# Mutating a minibinder against a DUF177 domain-containing protein

The binder covered a helix and a neighboring acidic loop on its target, a DUF177 domain-containing protein from the PVC group of bacteria. The helix offered both charged and nonpolar side chains. All structures and outcomes described here came from computation, and none was measured.

Target sequence: MSGEEAKLLVDVARLAPEGEELTGEADIIDLDEEFVKPFGGVRYRLKAQLFGNELLVRGHLEQDFTLVCSRCDRDFDTTISVDDFTVSCEVPANAENVDLTTDARECIILALPSYPLCDEACPGLPQRKEVPEDDRWNALDGLKV

Starting binder, 86 residues: GPATVRIREEYADGFAYLAVLITAESEEERDRSARRIVETLRENGVEVLPEDFRILRYRDGKLWPALLNIIVPEELIRGIDLRILQ

Predicted complex (target, then binder):
């Protein structure tokens, strides 16, 4: 892999005393998964305020995904939205930026549905995929089933 | 450093949908936390299956969190103080 990684940064060195609204798009949900495929960037609308040496960021994130329906196994597009994204952190006196990339990624990933359905009333057939074995359980070596 | 554990729970149609996201500065700490969490859930009567667990891969491959997605009858989760997983 080459080139710079996309990031979600807050320019704390230039932040106005009353705070600043940050709106934009960052291609930071860079998953390489078969059944969870992001497309487009994370769209954000955040309010950042620096109170003393504490940064508070709050607002809205959304990310488009192609997911796989748990009942009918078909791909479908959906938007994952989080209206209560919040980060609070202490900022060193000479810091220029605070990087929110990890916080935003985790927030979006945690908001993914556990049982995606292409339609709430999907009548689809039971899923027939084989259970993945080696990759998933490698992290749980001490937990035998 | 220690692992960070984030939890989301939702309830619908008599089921609990539990998501547990585990991140850490190292794979070893991430995996140790994941094993502790799975063991704690099992001790509290919640079955955890291989398909409930995955390591998420980013295209750059640098930081891979563990994600646990569990769907069980809601009464199994409502009786647990989920802070014990954190």
């Amino acid at each position: 892999m080459s080139g710079e990684e996309a990031k979600l940064l807050v320019d704390v060195a230039r932040l106005a005393p009353e705070g600043e609204e940050l709106t934009g798009e960052a291609d930071i949900i860079d998953l390489d998964e078969e059944f969870v495929k992001p497309f487009g960037g994370v769209r954000y609308r955040l309010k950042a305020q620096l109170f003393g040496n504490e940064l508070l960021v709050r607002g809205h994130l959304e990310q488009d995904f192609t997911l796989v329906c748990s009942r009918c196994d078909r791909d479908f597009d959906t938007t994952i939205s989080v209206d209560d994204f919040t980060v609070s952190c202490e900022v060193p006196a000479n810091a220029e930026n605070v990087d929110l990339t990890t916080d935003a990624r985790e927030c979006i990933i945690l908001a993914l549905p556990s049982y995606p359905l292409c339609d709430e009333a999907c009548p689809g057939l039971p899923q027939r995929k084989e259970v993945p074995e080696d990759d998933r359980w490698n992290a749980l070596d001490g937990l035998k089933v | 450093g220690p692992a960070t554990v984030r939890i989301r729970e939702e309830y619908a149609d008599g089921f609990a949908y539990l998501a547990v996201l585990i991140t850490a500065e190292s794979e070893e700490e991430r995996d140790r936390s994941a094993r502790r969490i799975v063991e704690t859930l099992r001790e509290n009567g919640v079955e955890v299956l291989p398909e409930d667990f995955r390591i998420l891969r980013y295209r750059d491959g640098k930081l891979w969190p563990a994600l646990l997605n569990i769907i069980v009858p809601e009464e199994l989760i409502r009786g647990i103080d989920l802070r014990i997983l954190q």

In the starting model, the binder's strands lay against the target helix around Glu106, Ile109 and Leu110, while binder residues 56 to 60 ran along the target loop from Asp30 to Glu33. Each trial made two mutations in the template, meaning the best binder so far, and was ranked against it.

## Trial 1

Arginine in place of Glu39 and phenylalanine in place of Leu49 left the ranking about the same, and the template was kept. Neither position, one in the binder's first helix and the other in a loop, touched the target steadily before or after, which may explain why a charge reversal and a new ring mattered so little. The pose shifted, bringing the binder's Tyr58 against the target's Asp30.

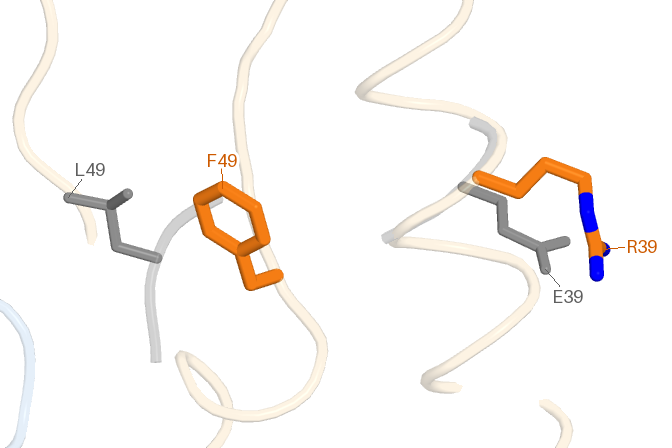
Phenylalanine in place of Leu49 and arginine in place of Glu39, with the old binder laid onto the new pose, old side chains in gray, new ones in orange and no target residues (otherwise blue) close enough to draw. The close-ups each come from a single predicted structure, whose polar contacts are dashed; a bond that most other predictions lack is treated as absent in the text.

## Trial 2

With methionine in place of Asp31 and tryptophan in place of Glu51, the design ranked worse and was dropped. The binder's Asp31, in the first helix, had made no steady contact, and its loop residue Glu51 had only grazed the target's Val131 and Arg136. The variant could not be placed with confidence, a result those sparse contacts did not explain.

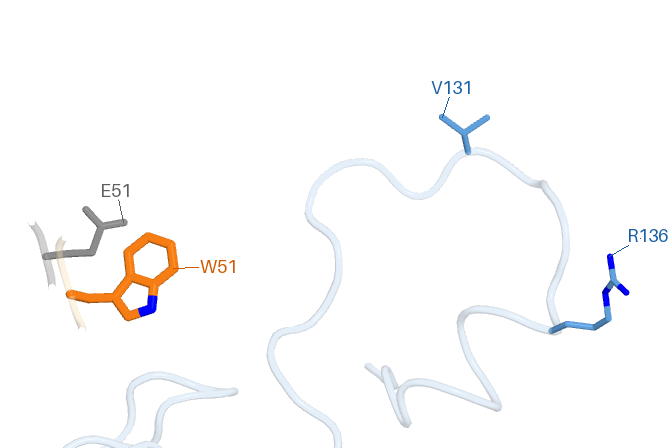
Tryptophan in place of Glu51, shown with the target's Val131 and Arg136.

## Trial 3

Phenylalanine in place of Arg8, together with glutamine in place of Glu39, ranked far worse and was discarded. On the binder's first strand, Arg8 had rested against the target's Leu110 and Ala111. No reliable pose emerged for the variant. Since position 39 had made no steady contact and had tolerated arginine, the likelier cause was exchanging the flexible Arg8 for a rigid ring.

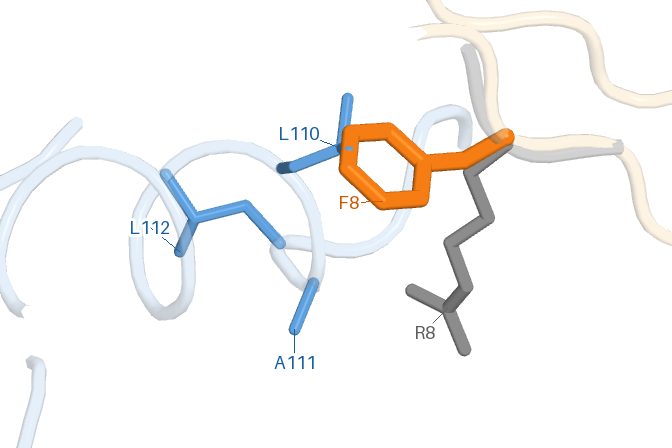
Phenylalanine in place of Arg8, laid onto the earlier pose beside the target's Leu110, Ala111 and Leu112.

## Trial 4

The template stayed after tryptophan in place of Leu21 and asparagine in place of Asp60 ranked far worse. From the binder's second strand, Leu21 had packed against the target's Glu106 and Leu110, where tryptophan may have been too bulky. The binder's Asp60 had sat near the target's acidic Glu5 and Asp30. Removing its charge might have eased repulsion, but the variant's placement was too uncertain to show any benefit.

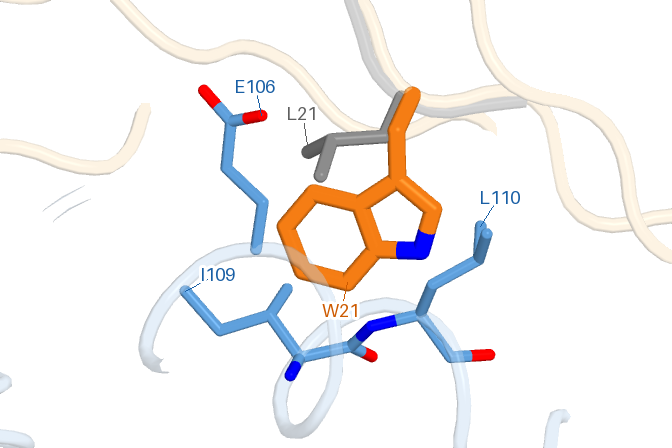
Tryptophan in place of Leu21, laid onto the earlier pose beside the target's Glu106, Ile109 and Leu110.

## Trial 5

Asparagine in place of Tyr17 and tyrosine in place of Asn69 ranked about level with the template and were not adopted. Binder position 17 had no steady contact either way. On the fourth strand, Asn69 had hydrogen-bonded to the target's Ser114. Tyrosine bonded instead to the backbone of the target's Ile109 and Leu112, and packed against Ser114 and Leu140.

As the pose shifted, the binder's Arg57 traded a hydrogen bond to the backbone of the target's Asp32 for a salt bridge with that residue. These gains and losses may have balanced.

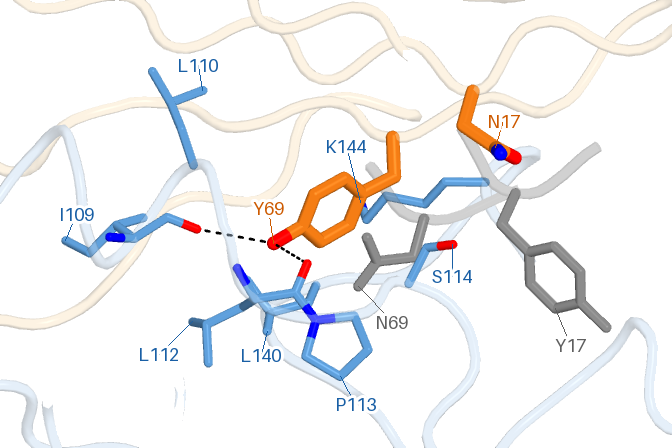
Tyrosine in place of Asn69 and asparagine in place of Tyr17, with target residues including Ile109, Leu112, Ser114 and Leu140.

## Trial 6

A design carrying phenylalanine in place of Arg6 and asparagine in place of Glu51 ranked far worse and was set aside. From the first strand, the binder's Arg6 had formed salt bridges with the target's Asp103 and Glu106, whereas its Glu51 had been peripheral. Phenylalanine could not pair with those acids, which plausibly explained why no dependable pose was found.

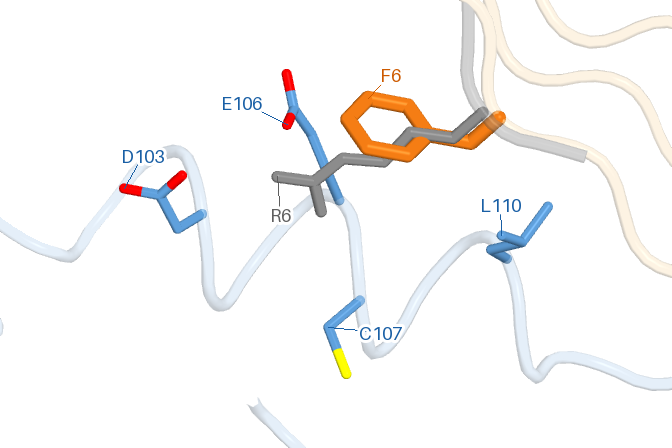
Phenylalanine in place of Arg6, near the target's Asp103, Glu106, Cys107 and Leu110.

## Trial 7

Glutamate in place of Leu21 and serine in place of Val38 ranked far worse, so the template stood. The binder's Val38, in the first helix, had only brushed the target's Leu140. Glutamate at position 21 would have put a negative charge beside the target's acidic Glu106 and nonpolar Leu110, a poor match for both. That may be why the variant lacked a convincing pose.

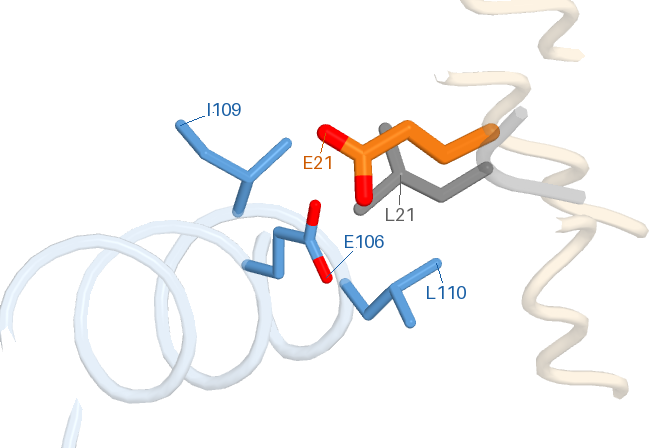
Glutamate in place of Leu21, near the target's Glu106, Ile109 and Leu110.

## Trial 8

Methionine in place of Leu21 and glutamate in place of Ile55 ranked far better, and this design became the template. The binder's Met21 kept leucine's packing against the target's Glu106 and Leu110 and also reached Ile109. A flexible, unbranched, nonpolar chain seemed to suit this stretch of helix. On the third strand, Ile55 had grazed the target's Glu33 and Ala139, and Glu55 grazed only Glu33.

In the shifted pose, the binder's Arg6 met the target's Leu110. The target's Asp30 gained packing from the binder's Tyr58 and a hydrogen bond from the backbone of Arg59, though it lost packing from Arg59. The contacts pointed toward methionine, but neither mutation was tested alone.

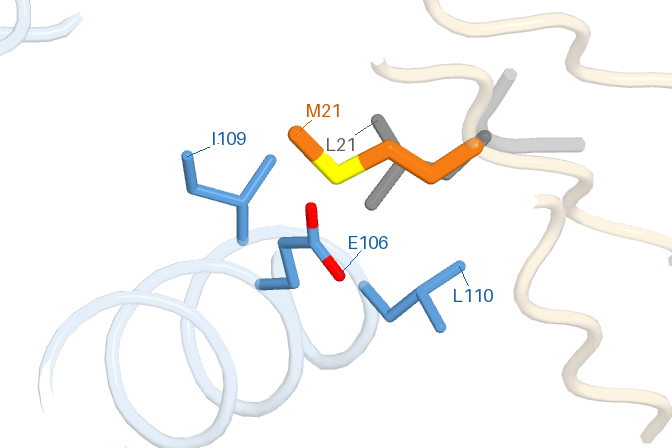
Methionine in place of Leu21, near the target's Glu106, Ile109 and Leu110.

## Trial 9

The ranking hardly moved with serine in place of Ala19 and glutamine in place of Arg57, and neither was carried forward. Both residues at binder position 19 only brushed the target's Leu110. Gln57 lost arginine's salt bridge to the target's Asp32 but kept the backbone hydrogen bonds to Asp32 and Glu33, suggesting that the main chain mattered more here than the charge. The pose also shifted, and the binder's Val38 met the target's Leu143.

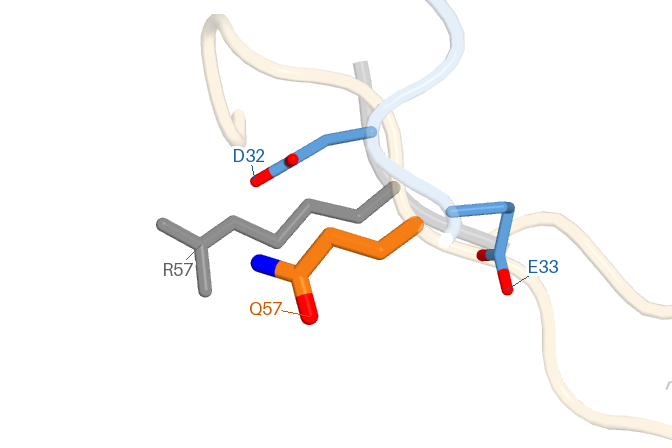
Glutamine in place of Arg57, with the target's Asp32 and Glu33.

## Trial 10

Lysine in place of Leu56, paired with threonine in place of Asn69, ranked far worse and was rejected. The binder's Leu56 had packed against the target's Glu33, and its Asn69 had hydrogen-bonded to the target's Ser114. The variant had no trustworthy pose. Lysine might have complemented Glu33, but the target's nonpolar Leu31 and Ile109 also lay nearby and may have disfavored a charge. Threonine could have contributed too.

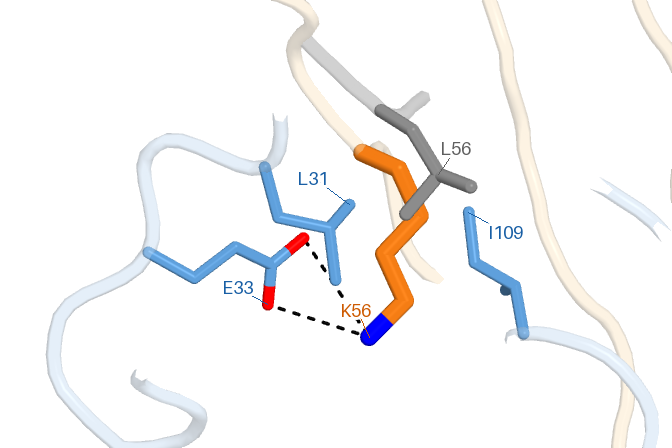
Lysine in place of Leu56, near the target's Leu31, Glu33 and Ile109.

## Trial 11

Aspartate in place of Glu47 and serine in place of Asp60 ranked far worse, leaving the template unchanged. Binder position 47 remained without steady contact. Ser60 removed the like-charge pairing with the target's Glu5 and Asp30 and hydrogen-bonded to its Asp30 and Arg105.

However, the pose shifted. The binder's Arg6 lost its salt bridge to the target's Asp103 and its packing on Glu106, and the binder's Met21 came off the target's Leu110. New contacts from the binder's Arg8 and Tyr17 to the target's Leu112 and Tyr115 apparently did not compensate.

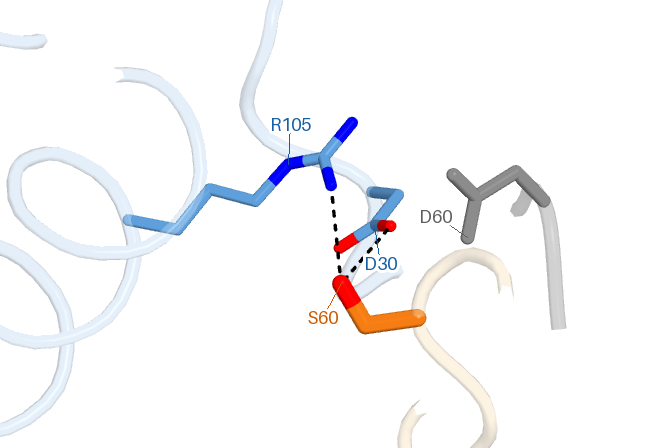
Serine in place of Asp60, with the old binder laid onto the new pose beside the target's Asp30 and Arg105.

## Trial 12

With methionine in place of Leu49 and valine in place of Leu63, the binder ranked far worse, and both were dropped. Its Met49 gained a faint contact with the target's Trp137. Its loop residue Leu63 had lightly touched the target's Thr102 and Arg105, which the shorter valine no longer did. In the altered pose, the binder's Arg59 traded a backbone hydrogen bond to the target's Asp30 for packing. These small changes did not readily explain so large a decline.

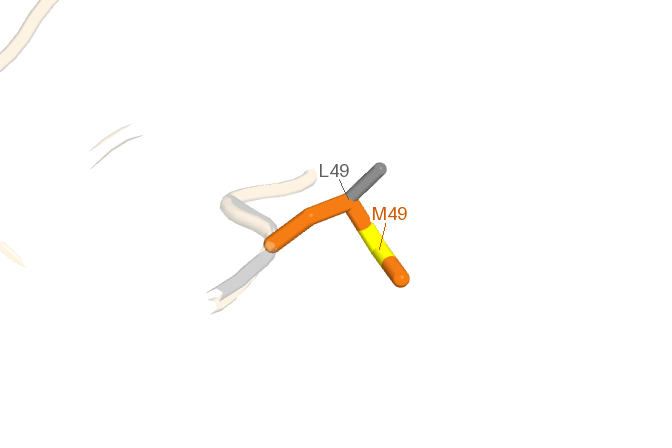
Methionine in place of Leu49, with the old binder laid onto the new pose and no target residue close enough to draw.

## Trial 13

Valine in place of Met21 and arginine in place of Leu56 ranked far worse and were not kept. The variant could not be positioned reliably. Valine was probably too short to span the target's Glu106, Ile109 and Leu110 as methionine had. Arginine, like lysine earlier, replaced the leucine resting on the target's Glu33 with a charge near nonpolar side chains. Either change could have been responsible.

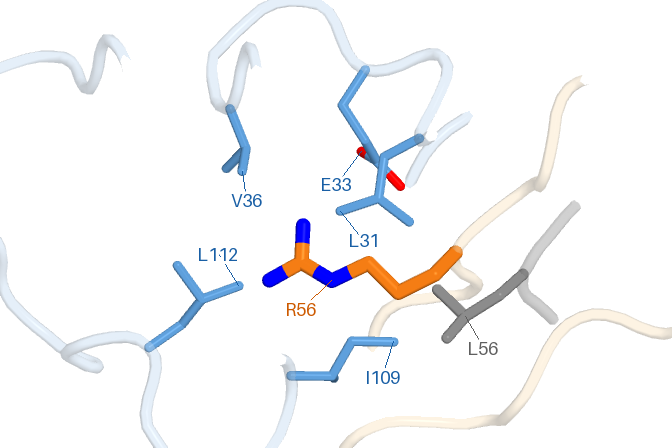
Arginine in place of Leu56, with target residues including Leu31, Glu33, Val36 and Ile109.

## Trial 14

The combination of glutamine in place of Thr23 and alanine in place of Arg54 ranked far worse, and the template held. On the binder's second strand, Gln23 kept threonine's hydrogen bond to the target's Glu106 and added packing against it. Ala54, on the third strand, lost arginine's slight contact with the target's Val36. The pose moved and the binder's Arg6 left the target's Leu110, though the contacts hardly accounted for the size of the drop.

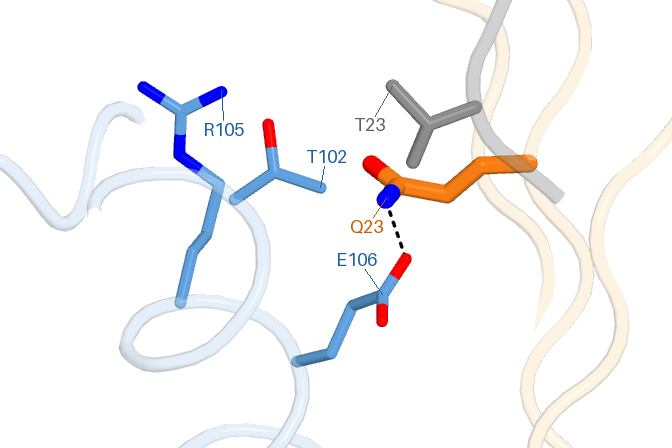
Glutamine in place of Thr23, near the target's Thr102, Arg105 and Glu106.

## Trial 15

Arginine in place of Tyr58 and tyrosine in place of Leu67 ranked far worse and were discarded. The binder's Tyr58 had bridged the target's loop and helix, packing against Asp30, Leu31, Arg105 and Ile109. Its Leu67, on the fourth strand, had only skimmed the target's Leu110. The variant's pose was uncertain, perhaps because arginine removed the ring and brought a positive charge near the target's Arg105.

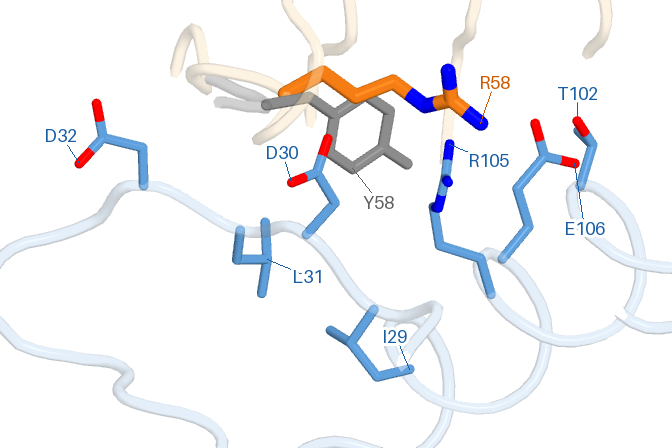
Arginine in place of Tyr58, laid onto the earlier pose with target residues including Asp30, Leu31 and Arg105.

## Trial 16

Alanine in place of Ile7 and glutamate in place of Tyr58 ranked far worse than the template, which was retained. The binder's Ile7, on the first strand, had made only glancing contact with the target's Leu110. Again no credible pose emerged. Both charges had now fared badly at binder position 58, suggesting that the loss of tyrosine's broad packing surface mattered, although each came with a second mutation.

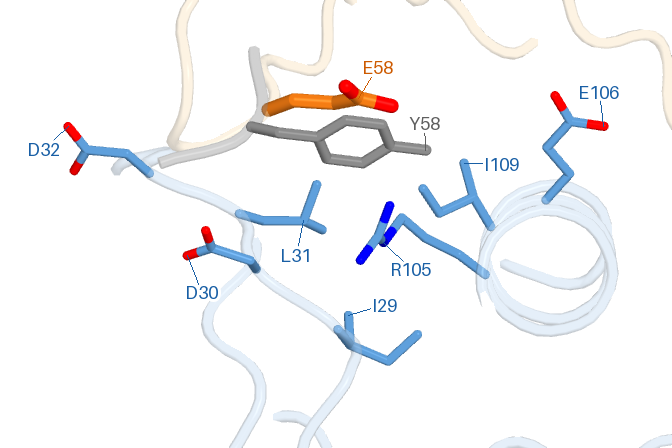
Glutamate in place of Tyr58, with target residues including Asp30, Leu31, Arg105 and Ile109.

## Trial 17

Glutamine in place of Leu63 and threonine in place of Ile71 ranked better, and both entered the template. Where the binder's Leu63 had only brushed the target's Thr102 and Arg105, Gln63 hydrogen-bonded to both. Its amide plausibly suited those polar partners better than leucine or valine had. The binder's Thr23 also gained packing on the target's Thr102, as did its Arg57 on the target's Asp32. Binder position 71 made no steady contact before or after, but a contribution from threonine could not be excluded.

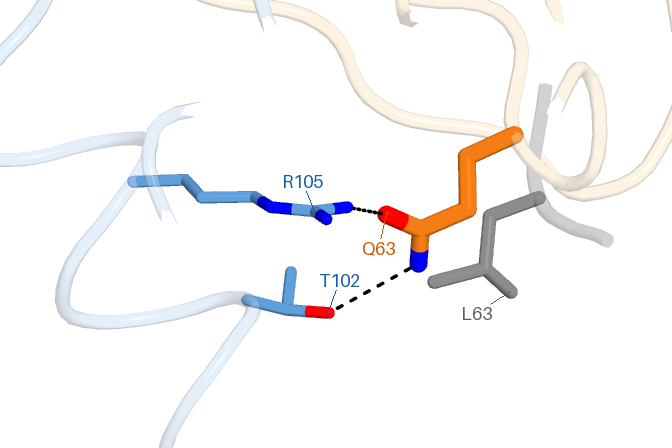
Glutamine in place of Leu63, with the target's Thr102 and Arg105.

## The final design

The design from trial 17 was the best overall. It carried Met21, Glu55, Gln63 and Thr71, ranked far better than the starting binder and had a confidently predicted interface.

Final binder: GPATVRIREEYADGFAYLAVMITAESEEERDRSARRIVETLRENGVEVLPEDFRELRYRDGKQWPALLNITVPEELIRGIDLRILQ

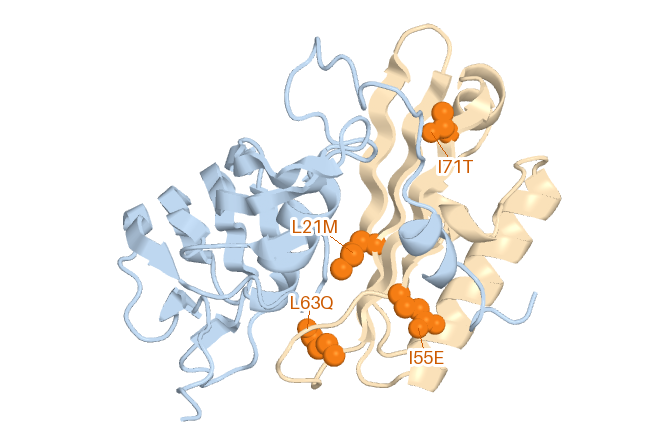
The whole final complex, with the target in pale blue, the binder in pale orange and side chains that differ from the start as orange spheres.

## What the predictions favored

Because mutations came in pairs, these preferences remained inferences. Against the target helix, the predictions favored arginine at binder position 6, pairing with the target's Asp103 and Glu106, and arginine at 8, resting on its Leu110. Binder position 21 did best with a flexible nonpolar chain, methionine, across the target's Glu106, Ile109 and Leu110. At the polar end of that helix, they favored the binder's Thr23 bonding to the target's Glu106 and its Gln63 bonding to Thr102 and Arg105.

Along the target loop, they favored leucine at binder position 56 and tyrosine at 58, both packing against the target's Leu31 and Ile109. The backbone at binder positions 57 and 59 bonded to the target's Asp32 and Asp30, and the charge at 57 appeared dispensable. The binder's Asp60 seemed worth keeping despite its acidic neighbors, and in the final model it formed a salt bridge with the target's Arg105.

The predictions argued against phenylalanine at binder positions 6 and 8, against tryptophan, glutamate or valine at 21, and against charged side chains at 56 and 58. They also disfavored changes that added a local contact while pulling the binder's Arg6 or Met21 away from the target helix.